Client: My site centres on a tyrosine in a strand, flanked by glycine and lysine, with a lysine-bearing helix nearby. The target is UPF0235 protein F1847_02835 from Thermodesulfobacterium, possibly just one domain of it: MVLEVKVHPEKKKDRVLGYKLPNFLEVELRAKPQNNQANEALKQLLSTIFKISEGQIKIIKGKTQPKKLVNLEGLDQSQFEVYIKKFLKKE

My starting binder is a nanobody: QVQLVESGGGLVQAGGSLRLSCAASGRGFSDYTMGWFRQAPGKEREFVAAISLSGGRTYYADSVKGRFTISRDNAKNTVYLQMNSLKPEDTAVYYCAASYWKRGPIPADFAAYWGQGTQVTVSS

Predicted structure:
Amino acid sequence: MVLEVKVHPEKKKDRVLGYKLPNFLEVELRAKPQNNQANEALKQLLSTIFKISEGQIKIIKGKTQPKKLVNLEGLDQSQFEVYIKKFLKKE
Amino acid sequence: QVQLVESGGGLVQAGGSLRLSCAASGRGFSDYTMGWFRQAPGKEREFVAAISLSGGRTYYADSVKGRFTISRDNAKNTVYLQMNSLKPEDTAVYYCAASYWKRGPIPADFAAYWGQGTQVTVSS
């Protein structure tokens, strides 16, 4: 599925600020925006949330912008909702 | 799939107190961040307060800090707003909201479900 993600780099912690259905996520990352660091940290965070490999995660638009379109290969809408709710209950 | 109904609004003199309630029906109340917003005539709806899923974290607009207290009772599927030291500028329709926003004040576009609102009028 395609996810819309708004990224806030250079924060204290990698974490989810919130989400909107069907496919919007807002996150904070410790990583700097330069040299693809934030994009790699984003893939690591999404891999942890959705239990998919980083190879299944591709930024298809907005690589240099805070708002990105991200393809999550092998994830559907129901899996997105289950995983994100489960992750947020633990944080 | 949650329905929200506010109550406890009314007319009160400046310096007075009111307690608003928001009863939730449907599923998953404990999975939502709950909040209160308000809208005065001719103004945009503004954030007032939010409370985390467990009640362990609370957030307030600067205009209400120290005067308003948000709380929740997950066993009763209810969220409350205790409003003390009320001022005429607190006059508004107050809305309960449920959100998937986890940290900080709830952006209005992140409110997934809204109540119908309850009027609060503070006379001088």

Consultant: Every structure and binding outcome we discuss is computed, and none is measured. Numbering runs sequentially along each chain, without an antibody scheme. The nanobody's CDR3 lies against the target's strand around that tyrosine, Y19, while CDR1 and CDR2 reach the helix at K89.

Client: In CDR3, K102 forms a backbone-to-backbone hydrogen bond with target L17, hydrogen-bonds to the L88 backbone and packs against L88 and E91. Might K102D bind more poorly?

Consultant: Yes, poorer binding is expected, and no reliable pose emerges. Aspartate is probably too short and polar to cover L88, and its charge may clash with E91.

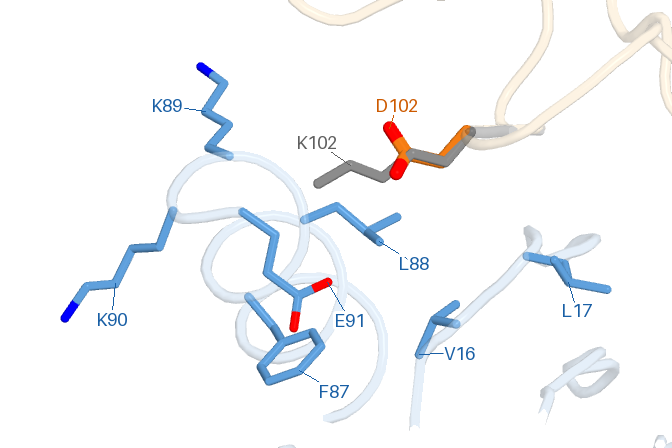
K102D near target L17, L88 and E91, with the old side chain gray, the new one orange and target residues blue. These views use one predicted model apiece and draw its polar contacts as dashes; the discussion ignores those that don't recur across predictions.

Client: I only have budget for substitutions that improve binding. At that same lysine, does K102L qualify?

Consultant: It doesn't; predicted binding is flat. Leucine keeps the backbone bond to L17 and rests against V16, L17 and L88. That suggests a nonpolar stretch of side chain matters more here than positive charge.

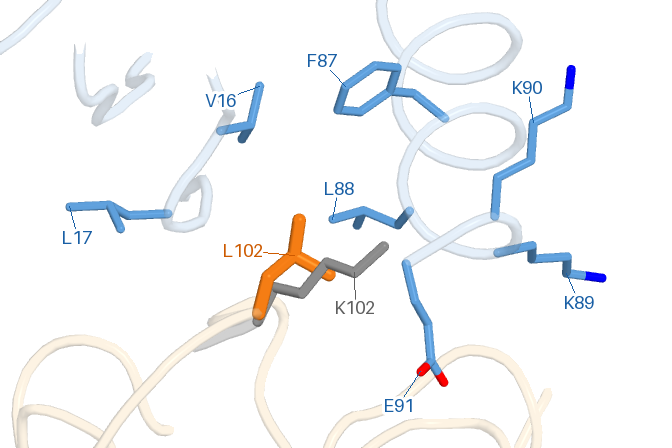
K102L with target V16, L17, L88 and E91.

Client: Binder F110, also in CDR3, lies against target G18, Y19, K20 and F24. Would binding be better or worse after F110I?

Consultant: Worse, by the prediction, with no dependable placement. Isoleucine is hydrophobic, but its short, branched shape may cover this patch poorly.

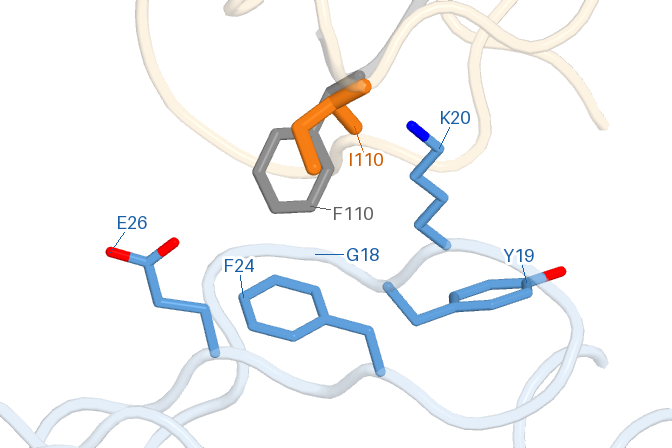
F110I beside target G18, Y19, K20 and F24.

Client: Might F110R, replacing that ring with arginine, weaken binding?

Consultant: Yes, far poorer binding is expected, again without a trustworthy pose. It likely puts a positive charge on a nonpolar patch, right beside the target's K20.

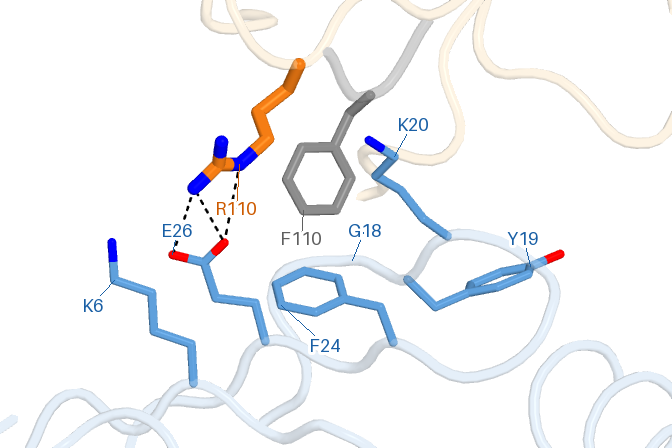
F110R among target K6, Y19, K20, F24 and E26.

Client: Does F110M, on the same patch, earn a place in my budget?

Consultant: No, modelled binding is level. Methionine touches Y19, K20 and F24, so a flexible hydrophobic chain can apparently replace the ring. Binder D109 trades its salt bridge with K20 for a backbone hydrogen bond, R103 gains contact with L17, and K102 loses E91.

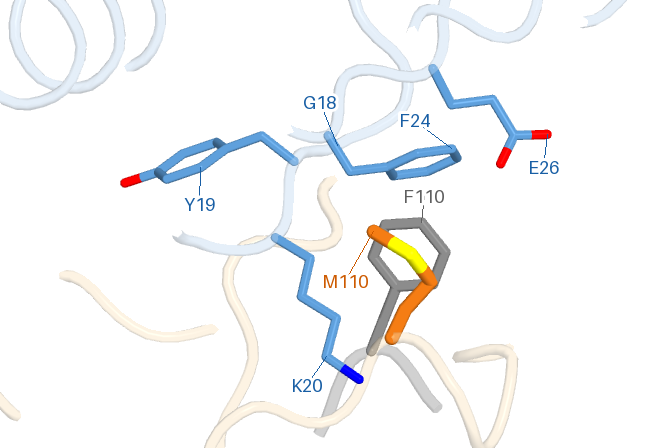
F110M with target Y19, K20 and F24.

Client: In the current lead, still my starting design, D109 has that salt bridge to target K20. Better or worse after D109W?

Consultant: Far worse, the predictions say, and the pose is uncertain. The salt bridge is no longer possible, but the likelier trouble is fitting so large a ring here.

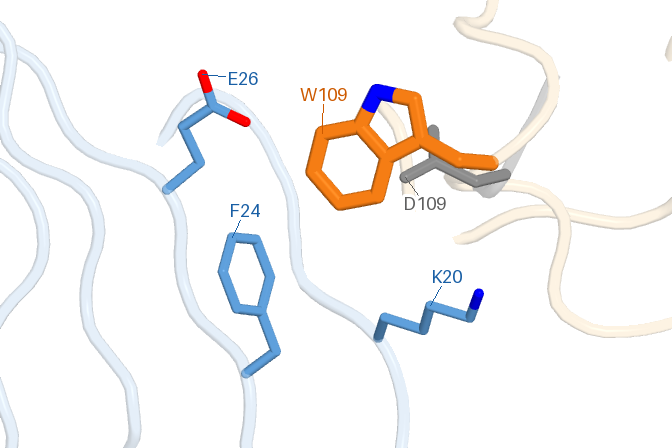
D109W near target K20, F24 and E26.

Client: Y100 in CDR3 packs against target Y19, L21 and K85. Might Y100N bind more poorly?

Consultant: No; it should bind better, and it becomes the current lead. Asparagine touches and hydrogen-bonds to Y19, and the two backbones now form a hydrogen bond as well. Removing the ring plausibly lets the loop settle against the strand. Binder R103 gains L17, though W101 loses G18, and K102 loses E91 and its bond to L88.

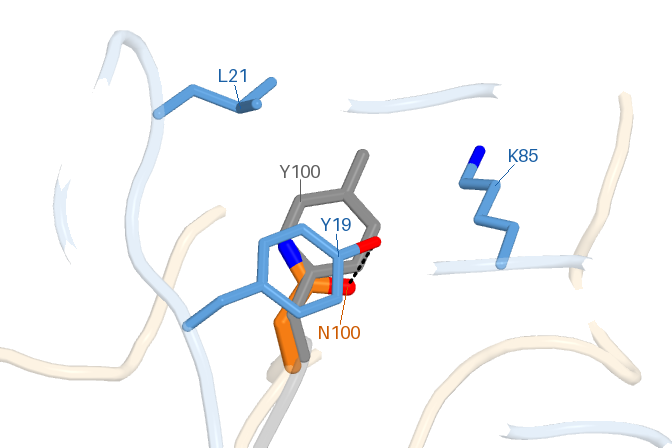
Y100N with target Y19, L21 and K85.

Client: In CDR1, Y32 only grazes target K85. Does Y32F qualify as an improvement?

Consultant: It doesn't; computed binding is about the same. Phenylalanine makes no lasting target contact, so the hydroxyl seems to add little in this design.

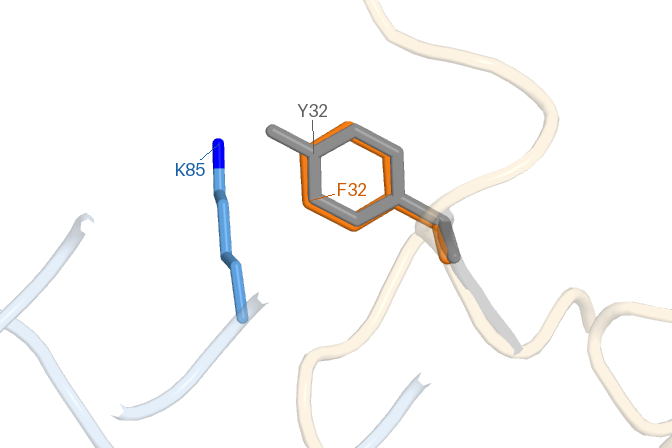
Y32F near target K85.

Client: Our new N100 holds target Y19 through side chain and backbone. Would N100K be better or worse?

Consultant: Far worse is the prediction, with no convincing pose. A long side chain may obstruct the backbone pairing, and its charge could repel the target's K85.

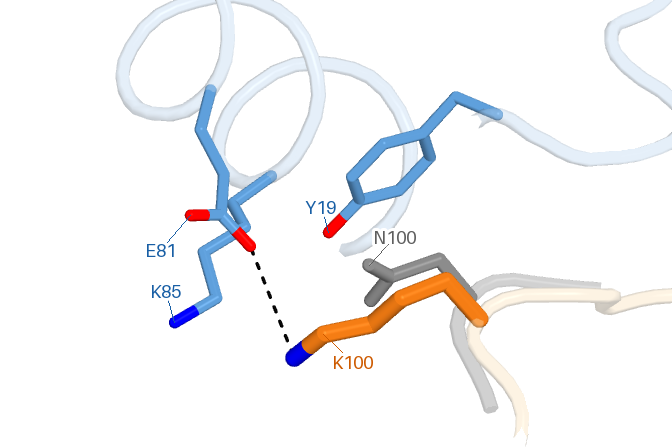
N100K near target Y19, E81 and K85.

Client: D31 in CDR1 forms a salt bridge with target K89. Might D31N lose binding strength?

Consultant: Yes, weaker binding is expected. Asparagine merely brushes K89. Since the two side chains are nearly the same size, the negative charge is probably what counts.

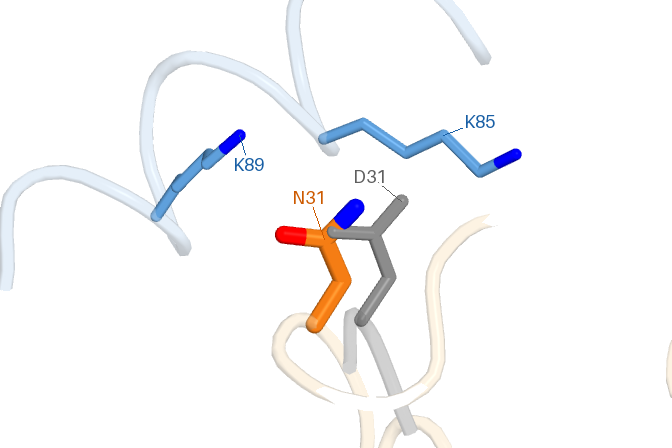
D31N with target K85 and K89.

Client: Back to D109 and its salt bridge with target K20. Is D109Y worth my budget?

Consultant: It isn't; predicted binding drops sharply, and no pose is well supported. As with tryptophan, an aromatic ring seems too bulky here.

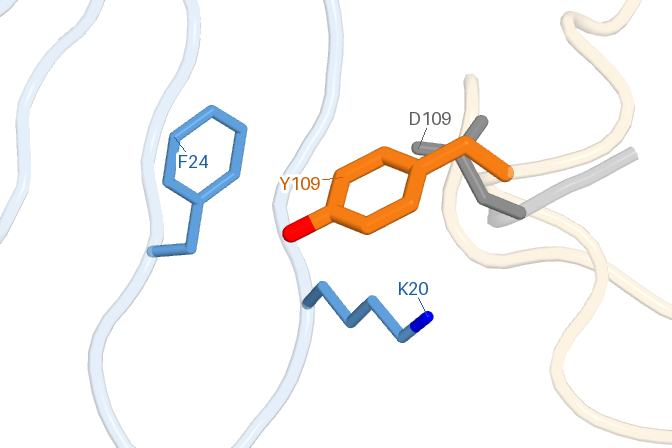
D109Y beside target K20 and F24.

Client: N100Q lengthens the amide that bonds to target Y19. Better or worse?

Consultant: Worse, as modelled. Glutamine still touches and hydrogen-bonds to Y19, but the bond between backbones disappears, and binder R103 loses L17 and a salt bridge to E91. One extra carbon may be enough to hold the loop off the strand.

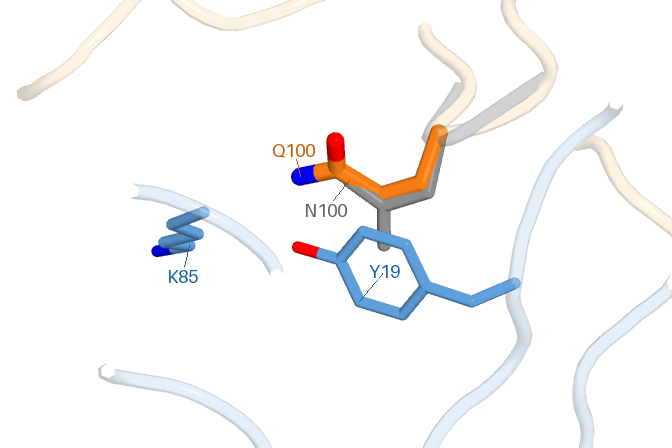
N100Q with target Y19 and K85.

Client: Might N100I, a hydrophobic substitution at that same contact with Y19, bind more poorly?

Consultant: Yes, much poorer binding is expected, and the placement is unreliable. Branching next to the backbone probably crowds the close approach to Y19.

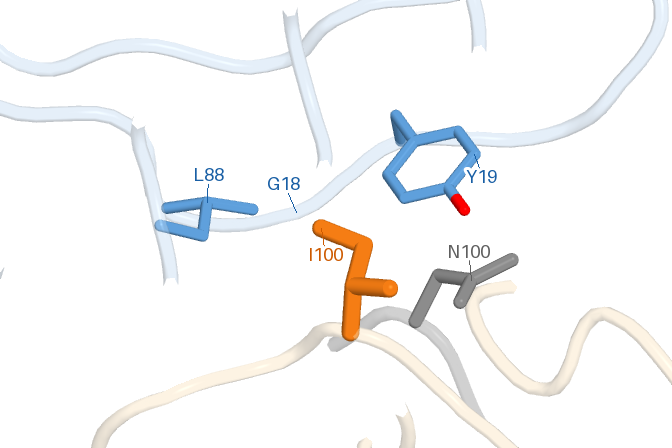
N100I near target G18, Y19 and L88.

Client: Next door, binder W101 rests on target L17 and E26. Does W101F qualify for the budget?

Consultant: It doesn't; predicted binding goes down. Phenylalanine keeps L17 but loses E26, presumably because the smaller ring cannot span both.

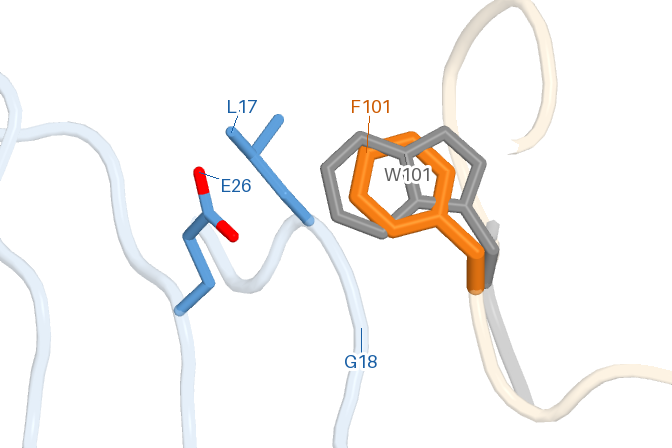
W101F with target L17, G18 and E26.

Client: R103 in CDR3 packs against target R15 and L17 and salt-bridges to E91, with its charge close to that of R15. Would binding be better or worse after R103Y?

Consultant: Far better, by the prediction, so it joins Y100N in the current lead. Tyrosine lies against R15, V16 and L17. Binder L53 in CDR2 also touches K89, and K102 regains its bond to the L88 backbone. Relieving the repulsion while laying a flat ring on the strand likely outweighs the lost salt bridge.

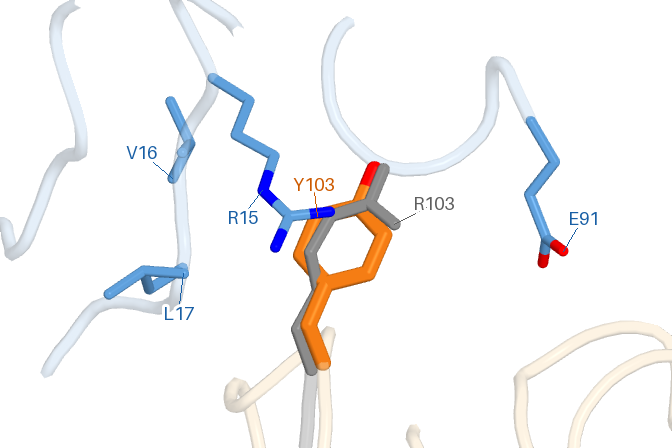
R103Y with target R15, V16, L17 and E91.

Client: N100G removes the side chain that touches and hydrogen-bonds to target Y19. Might it bind more poorly?

Consultant: No; it should bind better, and it is carried forward. Glycine keeps only the backbone bond to Y19, but CDR1 gains contacts: D31 and Y32 both pack against target K85, and Y32 hydrogen-bonds to it. The freed space may let CDR1 close on the helix. Position 100 seems to need unobstructed backbone pairing more than any side-chain contact.

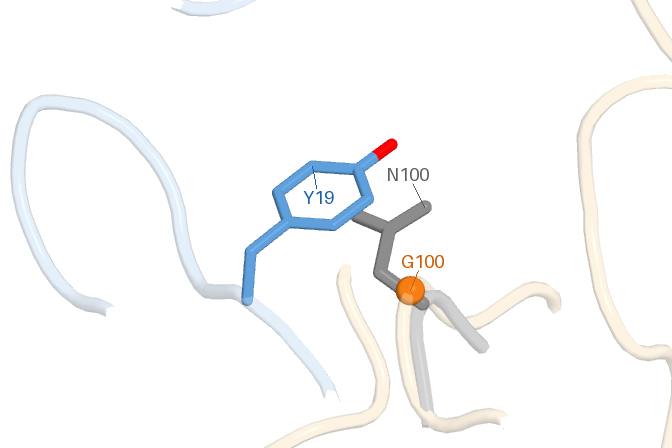
N100G beside target Y19.

Client: D109 still has its salt bridge to target K20. Does D109S make my budget?

Consultant: No, expected binding is flat, although serine scarcely reaches K20. The salt bridge therefore looks dispensable, which points to bulk as the problem with tryptophan and tyrosine.

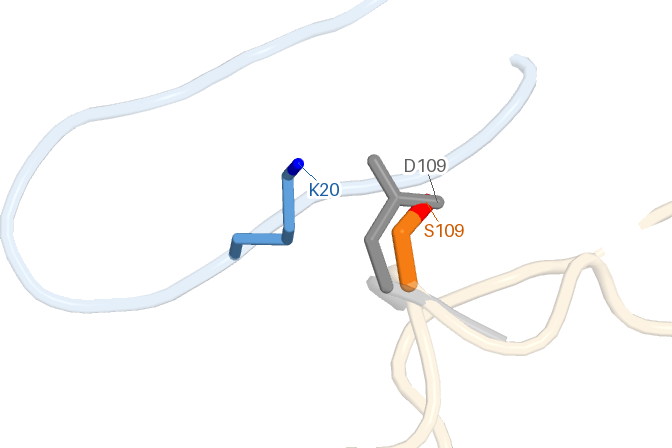
D109S near target K20.

Client: Binder Y32 now packs against target K85 and hydrogen-bonds to it. Better or worse after Y32E?

Consultant: Far worse, the predictions say, with no credible pose. Glutamate could in principle pair with K85, but it gives up the ring and may be repelled by the target's E81. Phenylalanine's tolerance in an earlier lead also suggests that the ring matters.

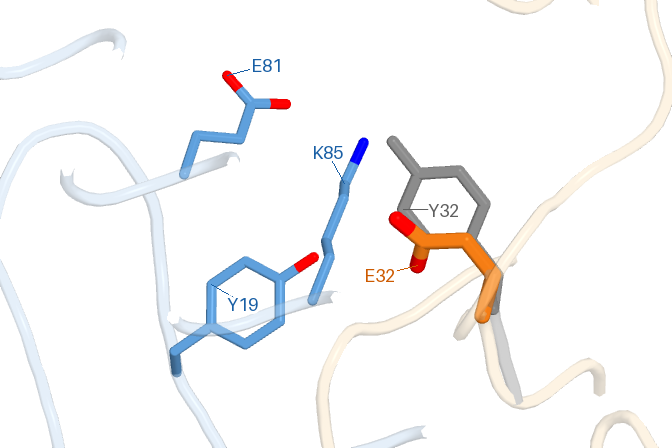
Y32E laid onto the earlier design's pose, near target Y19, E81 and K85.

Client: In the current lead, Y103 lies on target R15 and L17. Might Y103I bind more poorly?

Consultant: Yes, poorer binding is expected. Isoleucine touches the same two residues, so the contacts alone don't explain it. A flat ring may simply fit against arginine better.

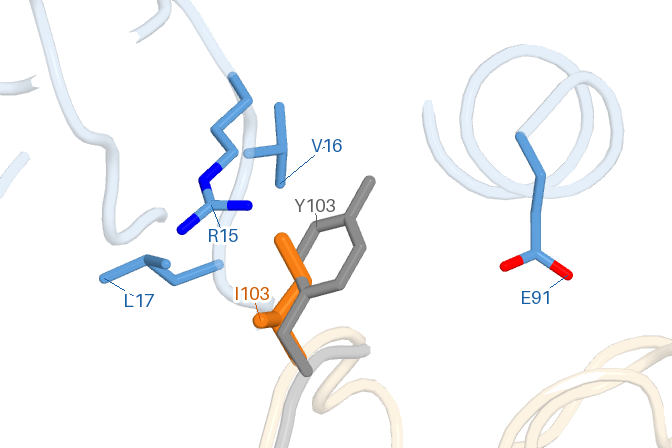
Y103I with target R15, V16, L17 and E91.

Client: Which design comes out best over all the steps?

Consultant: Y100G+R103Y, with the glycine reached by way of asparagine. It is predicted to bind far better than the starting design, and its modelled interface is confident. Its sequence is: QVQLVESGGGLVQAGGSLRLSCAASGRGFSDYTMGWFRQAPGKEREFVAAISLSGGRTYYADSVKGRFTISRDNAKNTVYLQMNSLKPEDTAVYYCAASGWKYGPIPADFAAYWGQGTQVTVSS

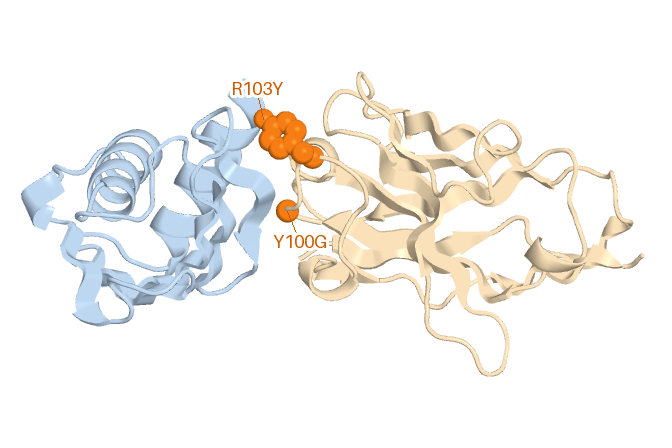
The final complex, with the target pale blue, the binder pale orange and the positions that differ from the start as orange spheres.

Client: So what does this target want from a binder?

Consultant: The predictions favor a CDR3 that pairs backbone to backbone with the target's strand, position 100 with Y19 and 102 with L17. Glycine does best at 100, followed by asparagine, while the larger residues tried fare worse. Position 102 accepts lysine or leucine against L88, but not aspartate.

Around that pairing, they favor broad side chains: tryptophan at 101 spanning L17 and E26, tyrosine at 103 on R15 and L17, and phenylalanine or methionine at 110 on Y19, K20 and F24. At the helix, they favor a negative charge at 31 for K89 and an aromatic ring at 32 by K85. Position 109 should stay small, with its charge optional.

They argue against arginine at 103 or 110 beside the target's own positive charges, glutamate at 32, large rings at 109, and isoleucine at 100, 103 or 110.